# Mutating a minibinder against PilT

The target is the twitching motility protein PilT from Amygdalobacter.

Target sequence: MLKLIVGVKGSGKTSRLVDELNKQANGPERNIICIERGNRLDLLVNPRVRLIDINEYPVHSLEQLLSFIAGLNARDYDITDIFIDSICKVADIKIQEVNIKDFLEQLALLSNQTKTIITGIVTSDVADLDPSLKQYIE

Starting binder sequence: NRYEKGLSPEERALVEEARELGFPEVVIASLAFSVLSAKNGGVFAFFYMPPKSSEEKEKFERFNEIVEELKKLAQ

Co-folded model of the target and the binder:
């Protein structure tokens, strides 16, 4: 299942993601990854969460991010949850320069195929997003 | 990994060679996913790993050759 946290800069999106991430980390049998660019979440998240700094990988497009996430969901990884803070920052893209809808639909398919709950931040006014994406917004 | 089952014997051998070079499993699985995506009418979108030292240069050059061979086979 794909879930989106959408809002403009300064609307509390990271706090909402951290709250959900830490809540889920208390559950038994949860294997949780959070992808960020940098290490700003280190002091905010439960130590059971595996933080990935995407700077360790040359990911610079939505397509490369999709391939990376698919690689995390390989059969040898028992991941139950993936959190992304934020999709545009992690993919190193500007939302107005890409087809974010196409990526999010592919990510939702991957989430369903792998039975992994994926929660991603999109920094945007909801009104600027394609209406079909509202089905993923919390 | 789950993506290797859909590969041809030649493609699988190349992926295994990349694994033997010592790259992380996330990289290997991402590569296998990219091959399957291209075979199913998608885009072969994979990230190339730049070397960090001269010793690593030969490892990464072979890896990049494997990526190009896989790209050709998946067309």
């Amino acid at each position: 299942m794909l879930k989106l946290i959408v809002g403009v800069k300064g609307s509390g999106k990271t706090s909402r993601l951290v709250d959900e991430l830490n809540k889920q980390a208390n559950g038994p049998e949860r294997n949780i990854i959070c992808i960020e660019r940098g290490n700003r979440l280190d002091l905010l998240v439960n130590p059971r969460v595996r933080l990935i700094d995407i700077n360790e990988y040359p990911v610079h497009s939505l397509e490369q991010l999709l391939s990376f996430i698919a690689g995390l969901n390989a059969r040898d990884y028992d991941i139950t949850d993936i959190f992304i803070d934020s999709i545009c920052k992690v993919a190193d893209i500007k939302i107005q320069e890409v087809n974010i809808k196409d990526f999010l639909e592919q990510l939702a398919l991957l989430s369903n195929q792998t039975k992994t709950i994926i929660t991603g931040i999109v920094t945007s006014d909801v009104a600027d997003l394609d209406p079909s994406l509202k089905q993923y917004i919390e | 990994n789950r993506y290797e089952k859909g590969l041809s014997p030649e493609e699988r051998a190349l992926v295994e060679e990349a694994r033997e070079l010592g790259f992380p499993e996330v990289v290997i699985a991402s590569l296998a996913f990219s091959v399957l995506s291209a075979k199913n009418g998608g885009v072969f979108a994979f990230f190339y790993m730049p070397p960090k030292s001269s010793e690593e240069k030969e490892k990464f050059e072979r890896f990049n050759e494997i990526v190009e061979e896989l790209k050709k086979l998946a067309q």

All structures and binding changes here are computed predictions, not experimental observations.

## The binder's third helix and nearby loop

Q: Could S30V/F46T boost the starting binder's affinity for the target?

A: No, it is predicted to reduce binding. Ser30, in the binder's third helix, rests against target Ser67 and hydrogen-bonds to its backbone, while binder loop residue Phe46 only grazes target Gln64. The mutant cannot be placed reliably on the target. Valine's lack of a hydroxyl may matter, but the two mutations cannot be judged separately. The starting binder remains the reference, the best design so far, on which each new design is built.

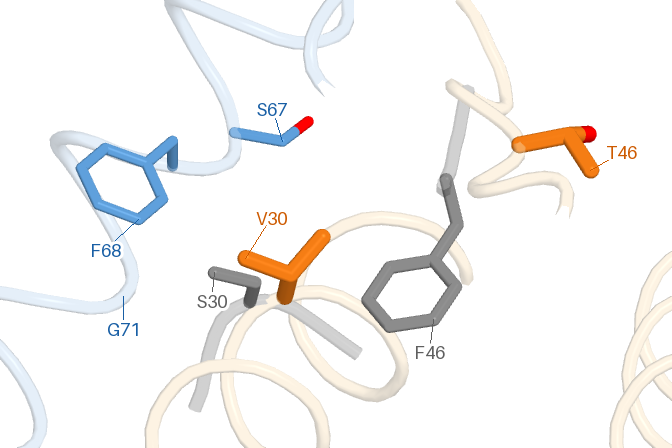
S30V/F46T near target Ser67, Phe68 and Gly71, with old side chains gray, new ones orange and target residues blue. These views use one predicted model apiece and draw its polar contacts as dashes; some don't hold up in repeat predictions, and the text doesn't count them.

Q: Is it true that E25F/M49G would leave binding unaffected?

A: No, predicted binding drops sharply. Binder Glu25, in the third helix, has no stable target contact, whereas Met49 in the loop lies against target Pro58. Glycine removes that nonpolar side chain and may loosen the loop. The mutant's placement is uncertain, and E25F could share the blame.

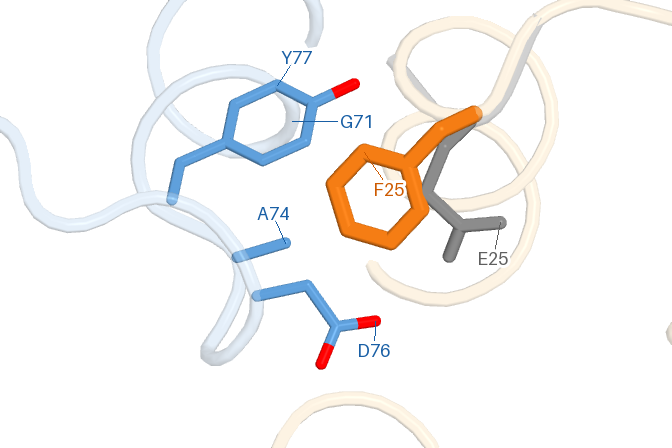
E25F overlaid on the reference pose, near target Gly71, Ala74 and Tyr77.

Q: Can F33R be regarded as beneficial for engaging the target?

A: No, it is predicted to be detrimental. Binder Phe33 extends from the third helix to cover target Ser67 and Ala70. No dependable pose emerges with arginine. These small target residues plausibly suit a flat, nonpolar ring better than a flexible, charged chain.

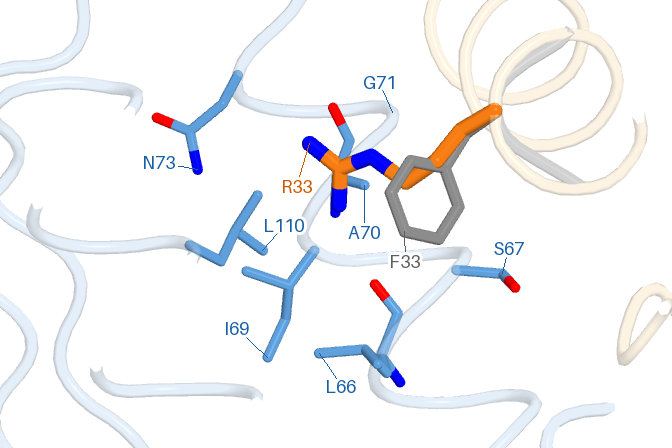
F33R overlaid on the reference pose, near target Leu66, Ser67 and Ala70.

Q: In what direction, if any, would F33E move binding?

A: Steeply downward, in the prediction. The ring over target Ser67 and Ala70 is again removed, and the binding arrangement is unresolved. Since both charges fare poorly, the likely problem is losing nonpolar cover and drawing a charged group out of water.

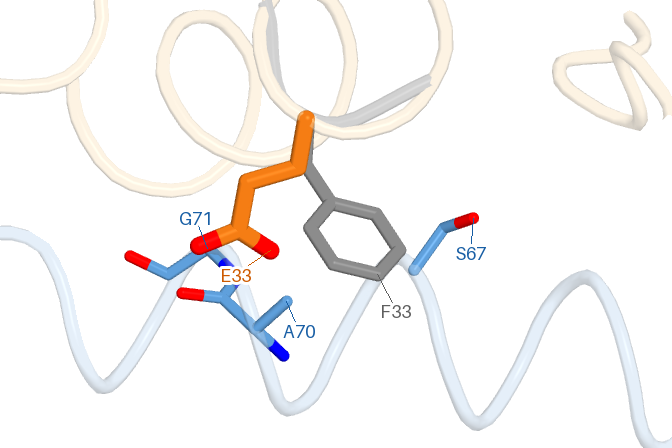
F33E overlaid on the reference pose, near target Ser67, Ala70 and Gly71.

## The binder's N-terminal region and hydrophobic contacts

Q: Might you tell me whether N1D/F47R makes this a weaker binder?

A: Yes, a much weaker one is predicted. Binder Asn1 touches target Ala74, and Phe47 in the binder's loop sits against target Pro58 and Gln64. Aromatic rings pack well on proline, so arginine may be a poor substitute. Without a trustworthy mutant structure or separate mutations, the cause stays open.

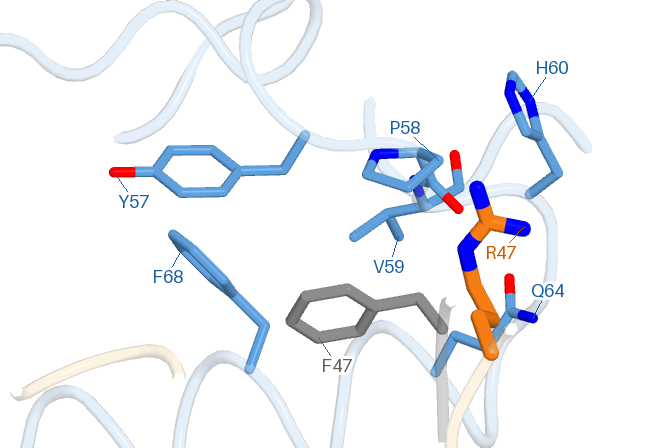
F47R overlaid on the reference pose, near target Tyr57, Pro58 and Gln64.

Q: What's the verdict on K5E/F47Q?

A: Unfavourable, with weaker predicted binding. Binder Lys5, in the first helix, makes no lasting target contact, so suspicion falls on replacing the ring against target Pro58 and Gln64 with a polar amide. The mutant's contacts are uncertain, and the charge reversal may also contribute.

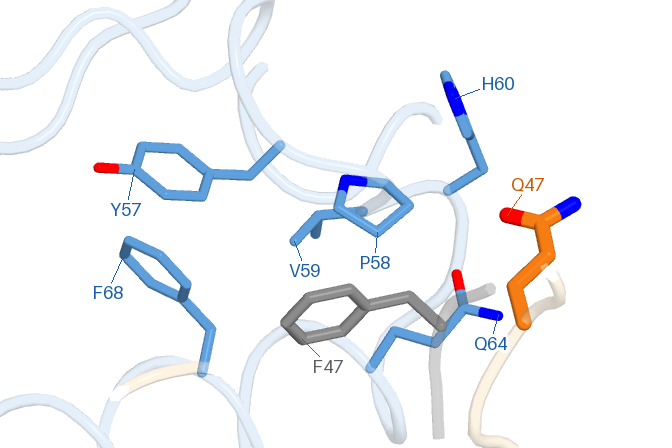
F47Q near target Pro58, Gln64 and Phe68.

Q: Could V26W/F46L strengthen the binder's hold on the target?

A: No, binding is expected to weaken. Binder Val26, in the third helix, nestles among target Tyr57, Phe68, Gly71 and Leu72. Tryptophan may be too bulky for this hydrophobic site, though no reliable pose confirms it. Binder Phe46 only brushes target Gln64, but an effect of leucine there cannot be excluded.

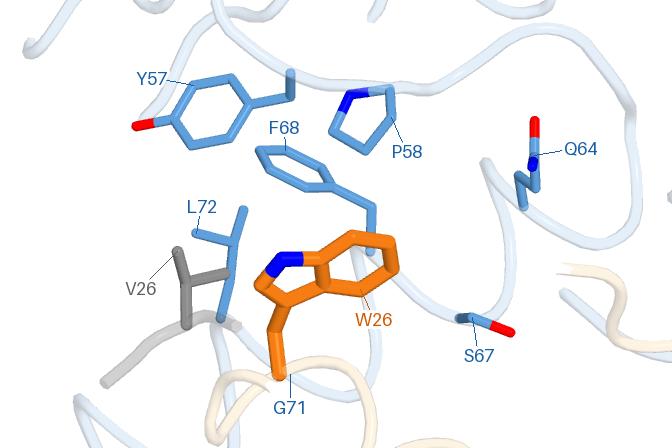
V26W near target Tyr57, Phe68, Gly71 and Leu72.

Q: Is it true that R2K would leave binding as it is?

A: No, computed binding falls. Binder Arg2, in the first helix, skims target Asn73, Ala74, Gln113 and Thr114. Lysine keeps the positive charge, yet the mutant has no well-defined position on the target. Such faint contacts do not explain the loss.

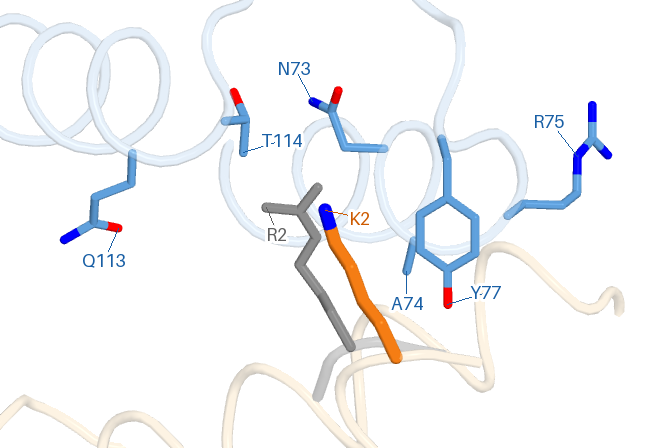
R2K near target Asn73, Ala74, Gln113 and Thr114.

Q: Can F47Y be considered helpful for binding?

A: No, it is predicted to be highly detrimental. Tyrosine keeps the ring that meets target Pro58 and Gln64 and adds only a hydroxyl, so being aromatic is not enough. The hydroxyl may lack room or a hydrogen-bond partner, but the modelled complex is too uncertain to tell.

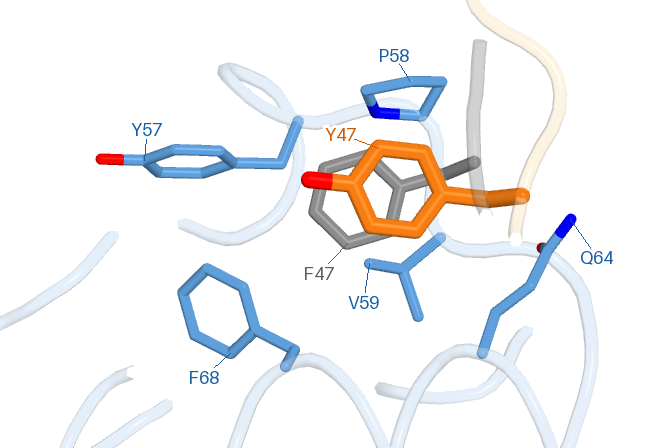
F47Y near target Tyr57, Pro58, Val59 and Gln64.

Q: Which way, if any, would Y3F/Y48F move binding?

A: Downward, as modelled. Binder Tyr3, in the first helix, leans on target Ala70, while binder loop residue Tyr48 hardly reaches target Pro58. Both keep their rings and lose their hydroxyls, and the pose becomes doubtful. At least one hydroxyl seems useful, though these contacts do not reveal which.

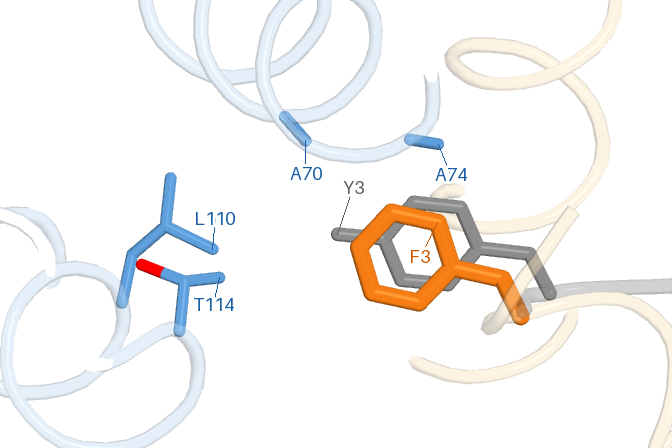
Y3F near target Ala70, Ala74 and Leu110.

Q: Could you tell me whether F47M/M49I weakens the binder?

A: Yes, it is predicted to bind more weakly. Both original loop residues press on target Pro58, and binder Phe47 also meets target Gln64. The replacements are still hydrophobic but yield no convincing pose, suggesting that shape matters at one or both positions.

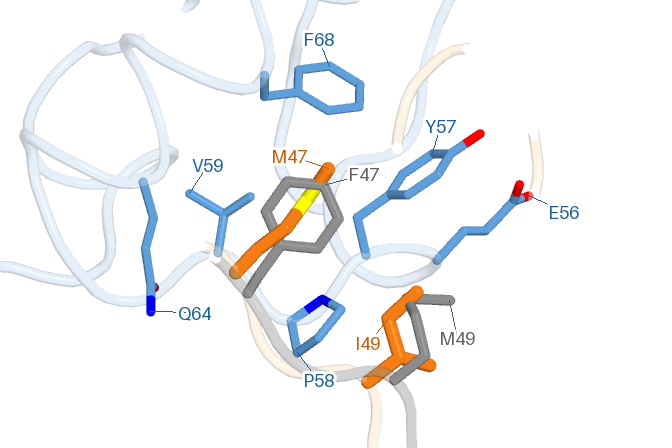
F47M/M49I near target Tyr57, Pro58 and Gln64.

Q: What's the verdict on F47N?

A: Unfavourable: modelled binding declines. Small, polar asparagine probably cannot cover target Pro58 and Gln64 as phenylalanine does, although its own contacts are unresolved. This single mutation supports a preference for phenylalanine at binder position 47.

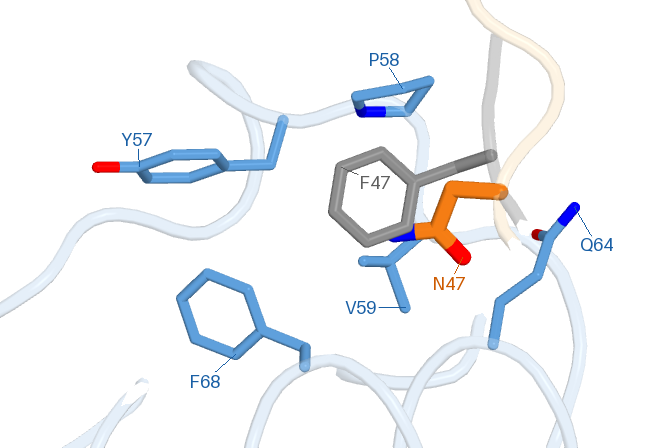
F47N near target Pro58, Gln64 and Phe68.

## Along the target helix from Glu63 to Ala74

Q: Could Y3A/A45L boost affinity for the target?

A: No, predicted affinity falls a long way. Binder Tyr3 loses the ring that rests on target Ala70. Binder loop residue Ala45 fits against target Glu63, and its backbone hydrogen-bonds to target Ser67, a close approach that leucine might obstruct. Either mutation could be responsible, and the mutant cannot be positioned with confidence.

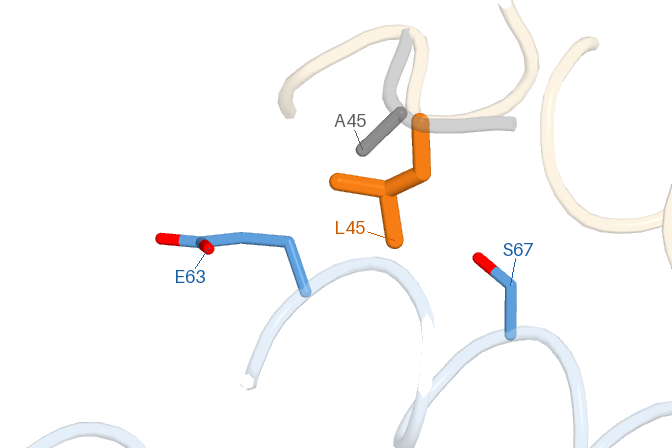
A45L overlaid on the reference pose, near target Glu63 and Ser67.

Q: Is it true that S37R/V43N would make no difference to binding?

A: No, predicted binding rises. Neither Ser37, in the binder's third helix, nor Val43, in its loop, holds a steady target contact. The new Arg37 lies against target Glu63, forms a salt bridge with it and hydrogen-bonds to target Gln106. The new Asn43 also hydrogen-bonds to Glu63. A positive charge and an amide donor both suit a carboxylate, which may explain the gain, though neither earns the credit alone. This design becomes the reference.

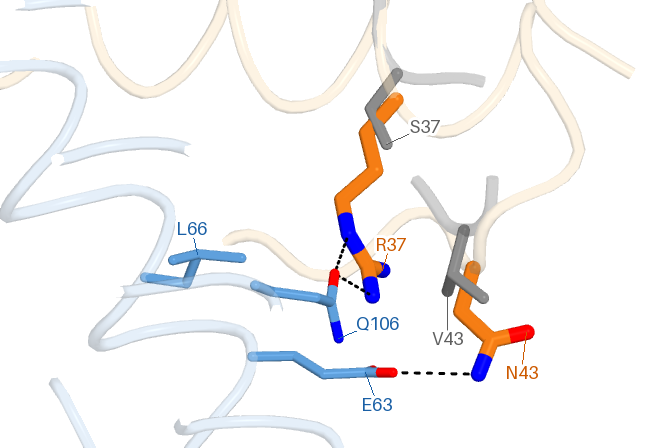
S37R/V43N near target Glu63, Leu66 and Gln106.

Q: Can F33Y/R37E be regarded as beneficial on this new reference?

A: No, it is computed to be detrimental. In the reference, binder Phe33 covers target Leu66, Ser67 and Ala70. The mutant sits differently, with its Tyr33 against target Glu63. Its Glu37 only grazes target Gln64 and lacks arginine's links to Glu63 and Gln106. Repulsion between the glutamates could drive the shift, as could the added hydroxyl. Neither mutation is kept.

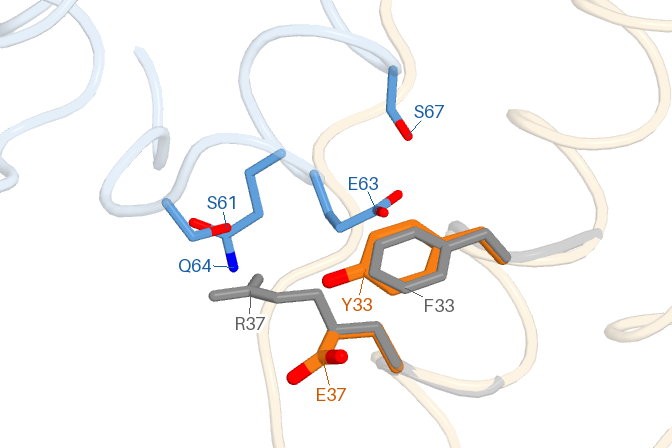
F33Y/R37E near target Glu63, Gln64 and Ser67, with the reference overlaid on the new pose.

Q: In what direction, if any, would Y3M shift binding?

A: Far downward, according to the prediction. In this reference, binder Tyr3 contacts target Ala70 and Ala74 and hydrogen-bonds to the Ala70 backbone. Methionine has neither the ring nor the hydroxyl, and no reliable pose is found. A flexible chain may cover these alanines less well than a rigid ring.

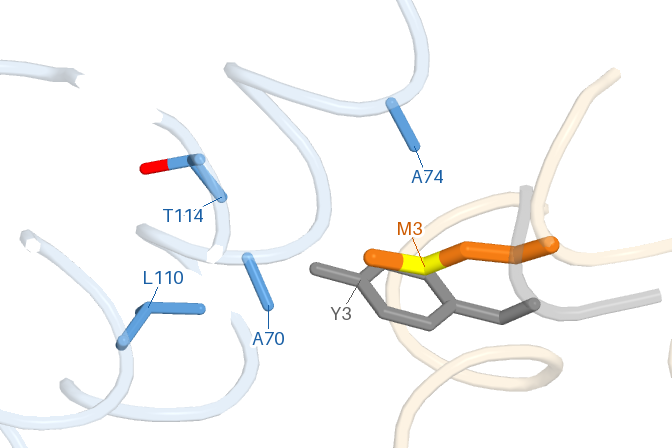
Y3M near target Ala70, Ala74 and Leu110.

Q: Might you tell me whether F46E makes this a weaker binder?

A: Not weaker; it is predicted to be much stronger. Where binder Phe46 only brushes target Gln64, Glu46 makes a backbone hydrogen bond to it. New packing appears between binder Arg37 and target Leu66, binder Ala45 and target Gln64, and binder Phe47 and target Ser67. Meanwhile, hydrogen bonds disappear from binder Tyr3 to target Ala70, and from binder Ser34 and Ala45 to target Ser67.

Glu46 forms no salt bridge, so the benefit may be indirect: replacing a little-used hydrophobic ring with a water-loving side chain could let the loop settle more snugly. This design becomes the reference.

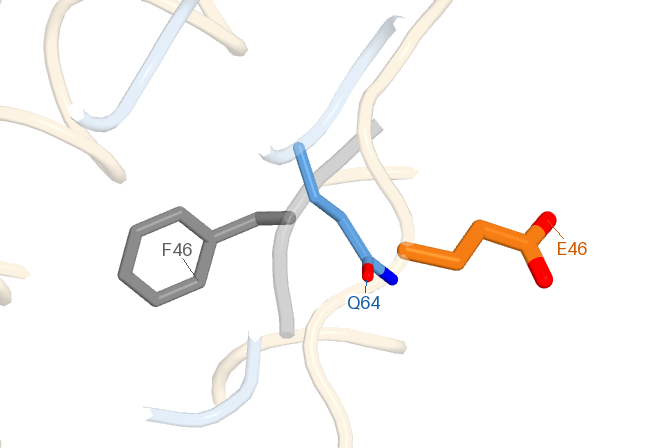
F46E beside target Gln64.

Q: What's the verdict on Y3D?

A: Very unfavourable, with far weaker predicted binding. Binder Tyr3 covers target Ala70 and Ala74, whereas Asp3 scarcely reaches Ala74. Binder Phe33 also loses its contact with target Leu66. A short, charged side chain seems ill suited to this nonpolar patch, and the mutation is discarded.

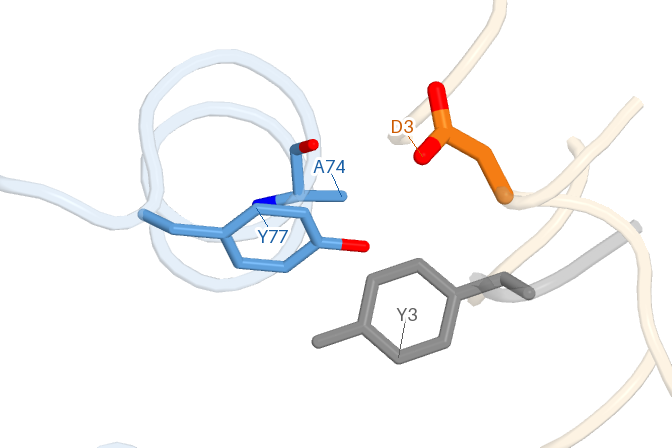
Y3D near target Ala74 and Tyr77, with the reference overlaid on the new pose.

## The whole interface

The best design carries S37R/V43N/F46E. It is predicted to bind far better than the starting binder, and its interface is modelled with confidence.

Final sequence: NRYEKGLSPEERALVEEARELGFPEVVIASLAFSVLRAKNGGNFAEFYMPPKSSEEKEKFERFNEIVEELKKLAQ

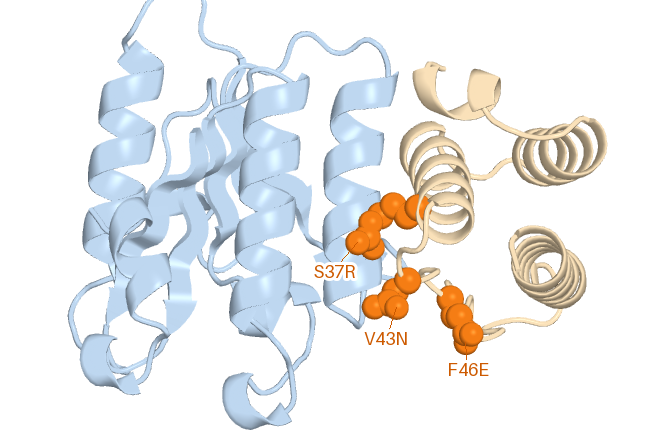
The final complex, with the target pale blue, the binder pale orange and the S37R/V43N/F46E side chains as orange spheres.

The predictions favor closely fitted nonpolar contacts at the core. These are binder Tyr3 over target Ala70 and Ala74, binder Phe33 over target Leu66, Ser67 and Ala70, and binder Phe47 against target Pro58, Gln64 and Ser67. Single mutations support keeping each ring. The binder's compact Val26 and Ala45, hydrogen-bonding Ser30 and nonpolar Met49 also appear worth keeping, though that evidence comes from paired mutations.

Near target Glu63 and Gln64, the predictions favor polar binder residues: Arg37 and Asn43 as a pair, and Glu46. In the final model, Asn43 hydrogen-bonds to target Glu63 and Glu46 makes a backbone hydrogen bond to target Gln64. Arg37 rests on target Leu66, so its earlier salt bridge should not be assumed essential.

The predictions argue against charge at binder position 33, loss of the ring at position 3 and every tested replacement of Phe47. Even conservative mutations deserve caution, since R2K lowers predicted binding and F47Y lowers it greatly.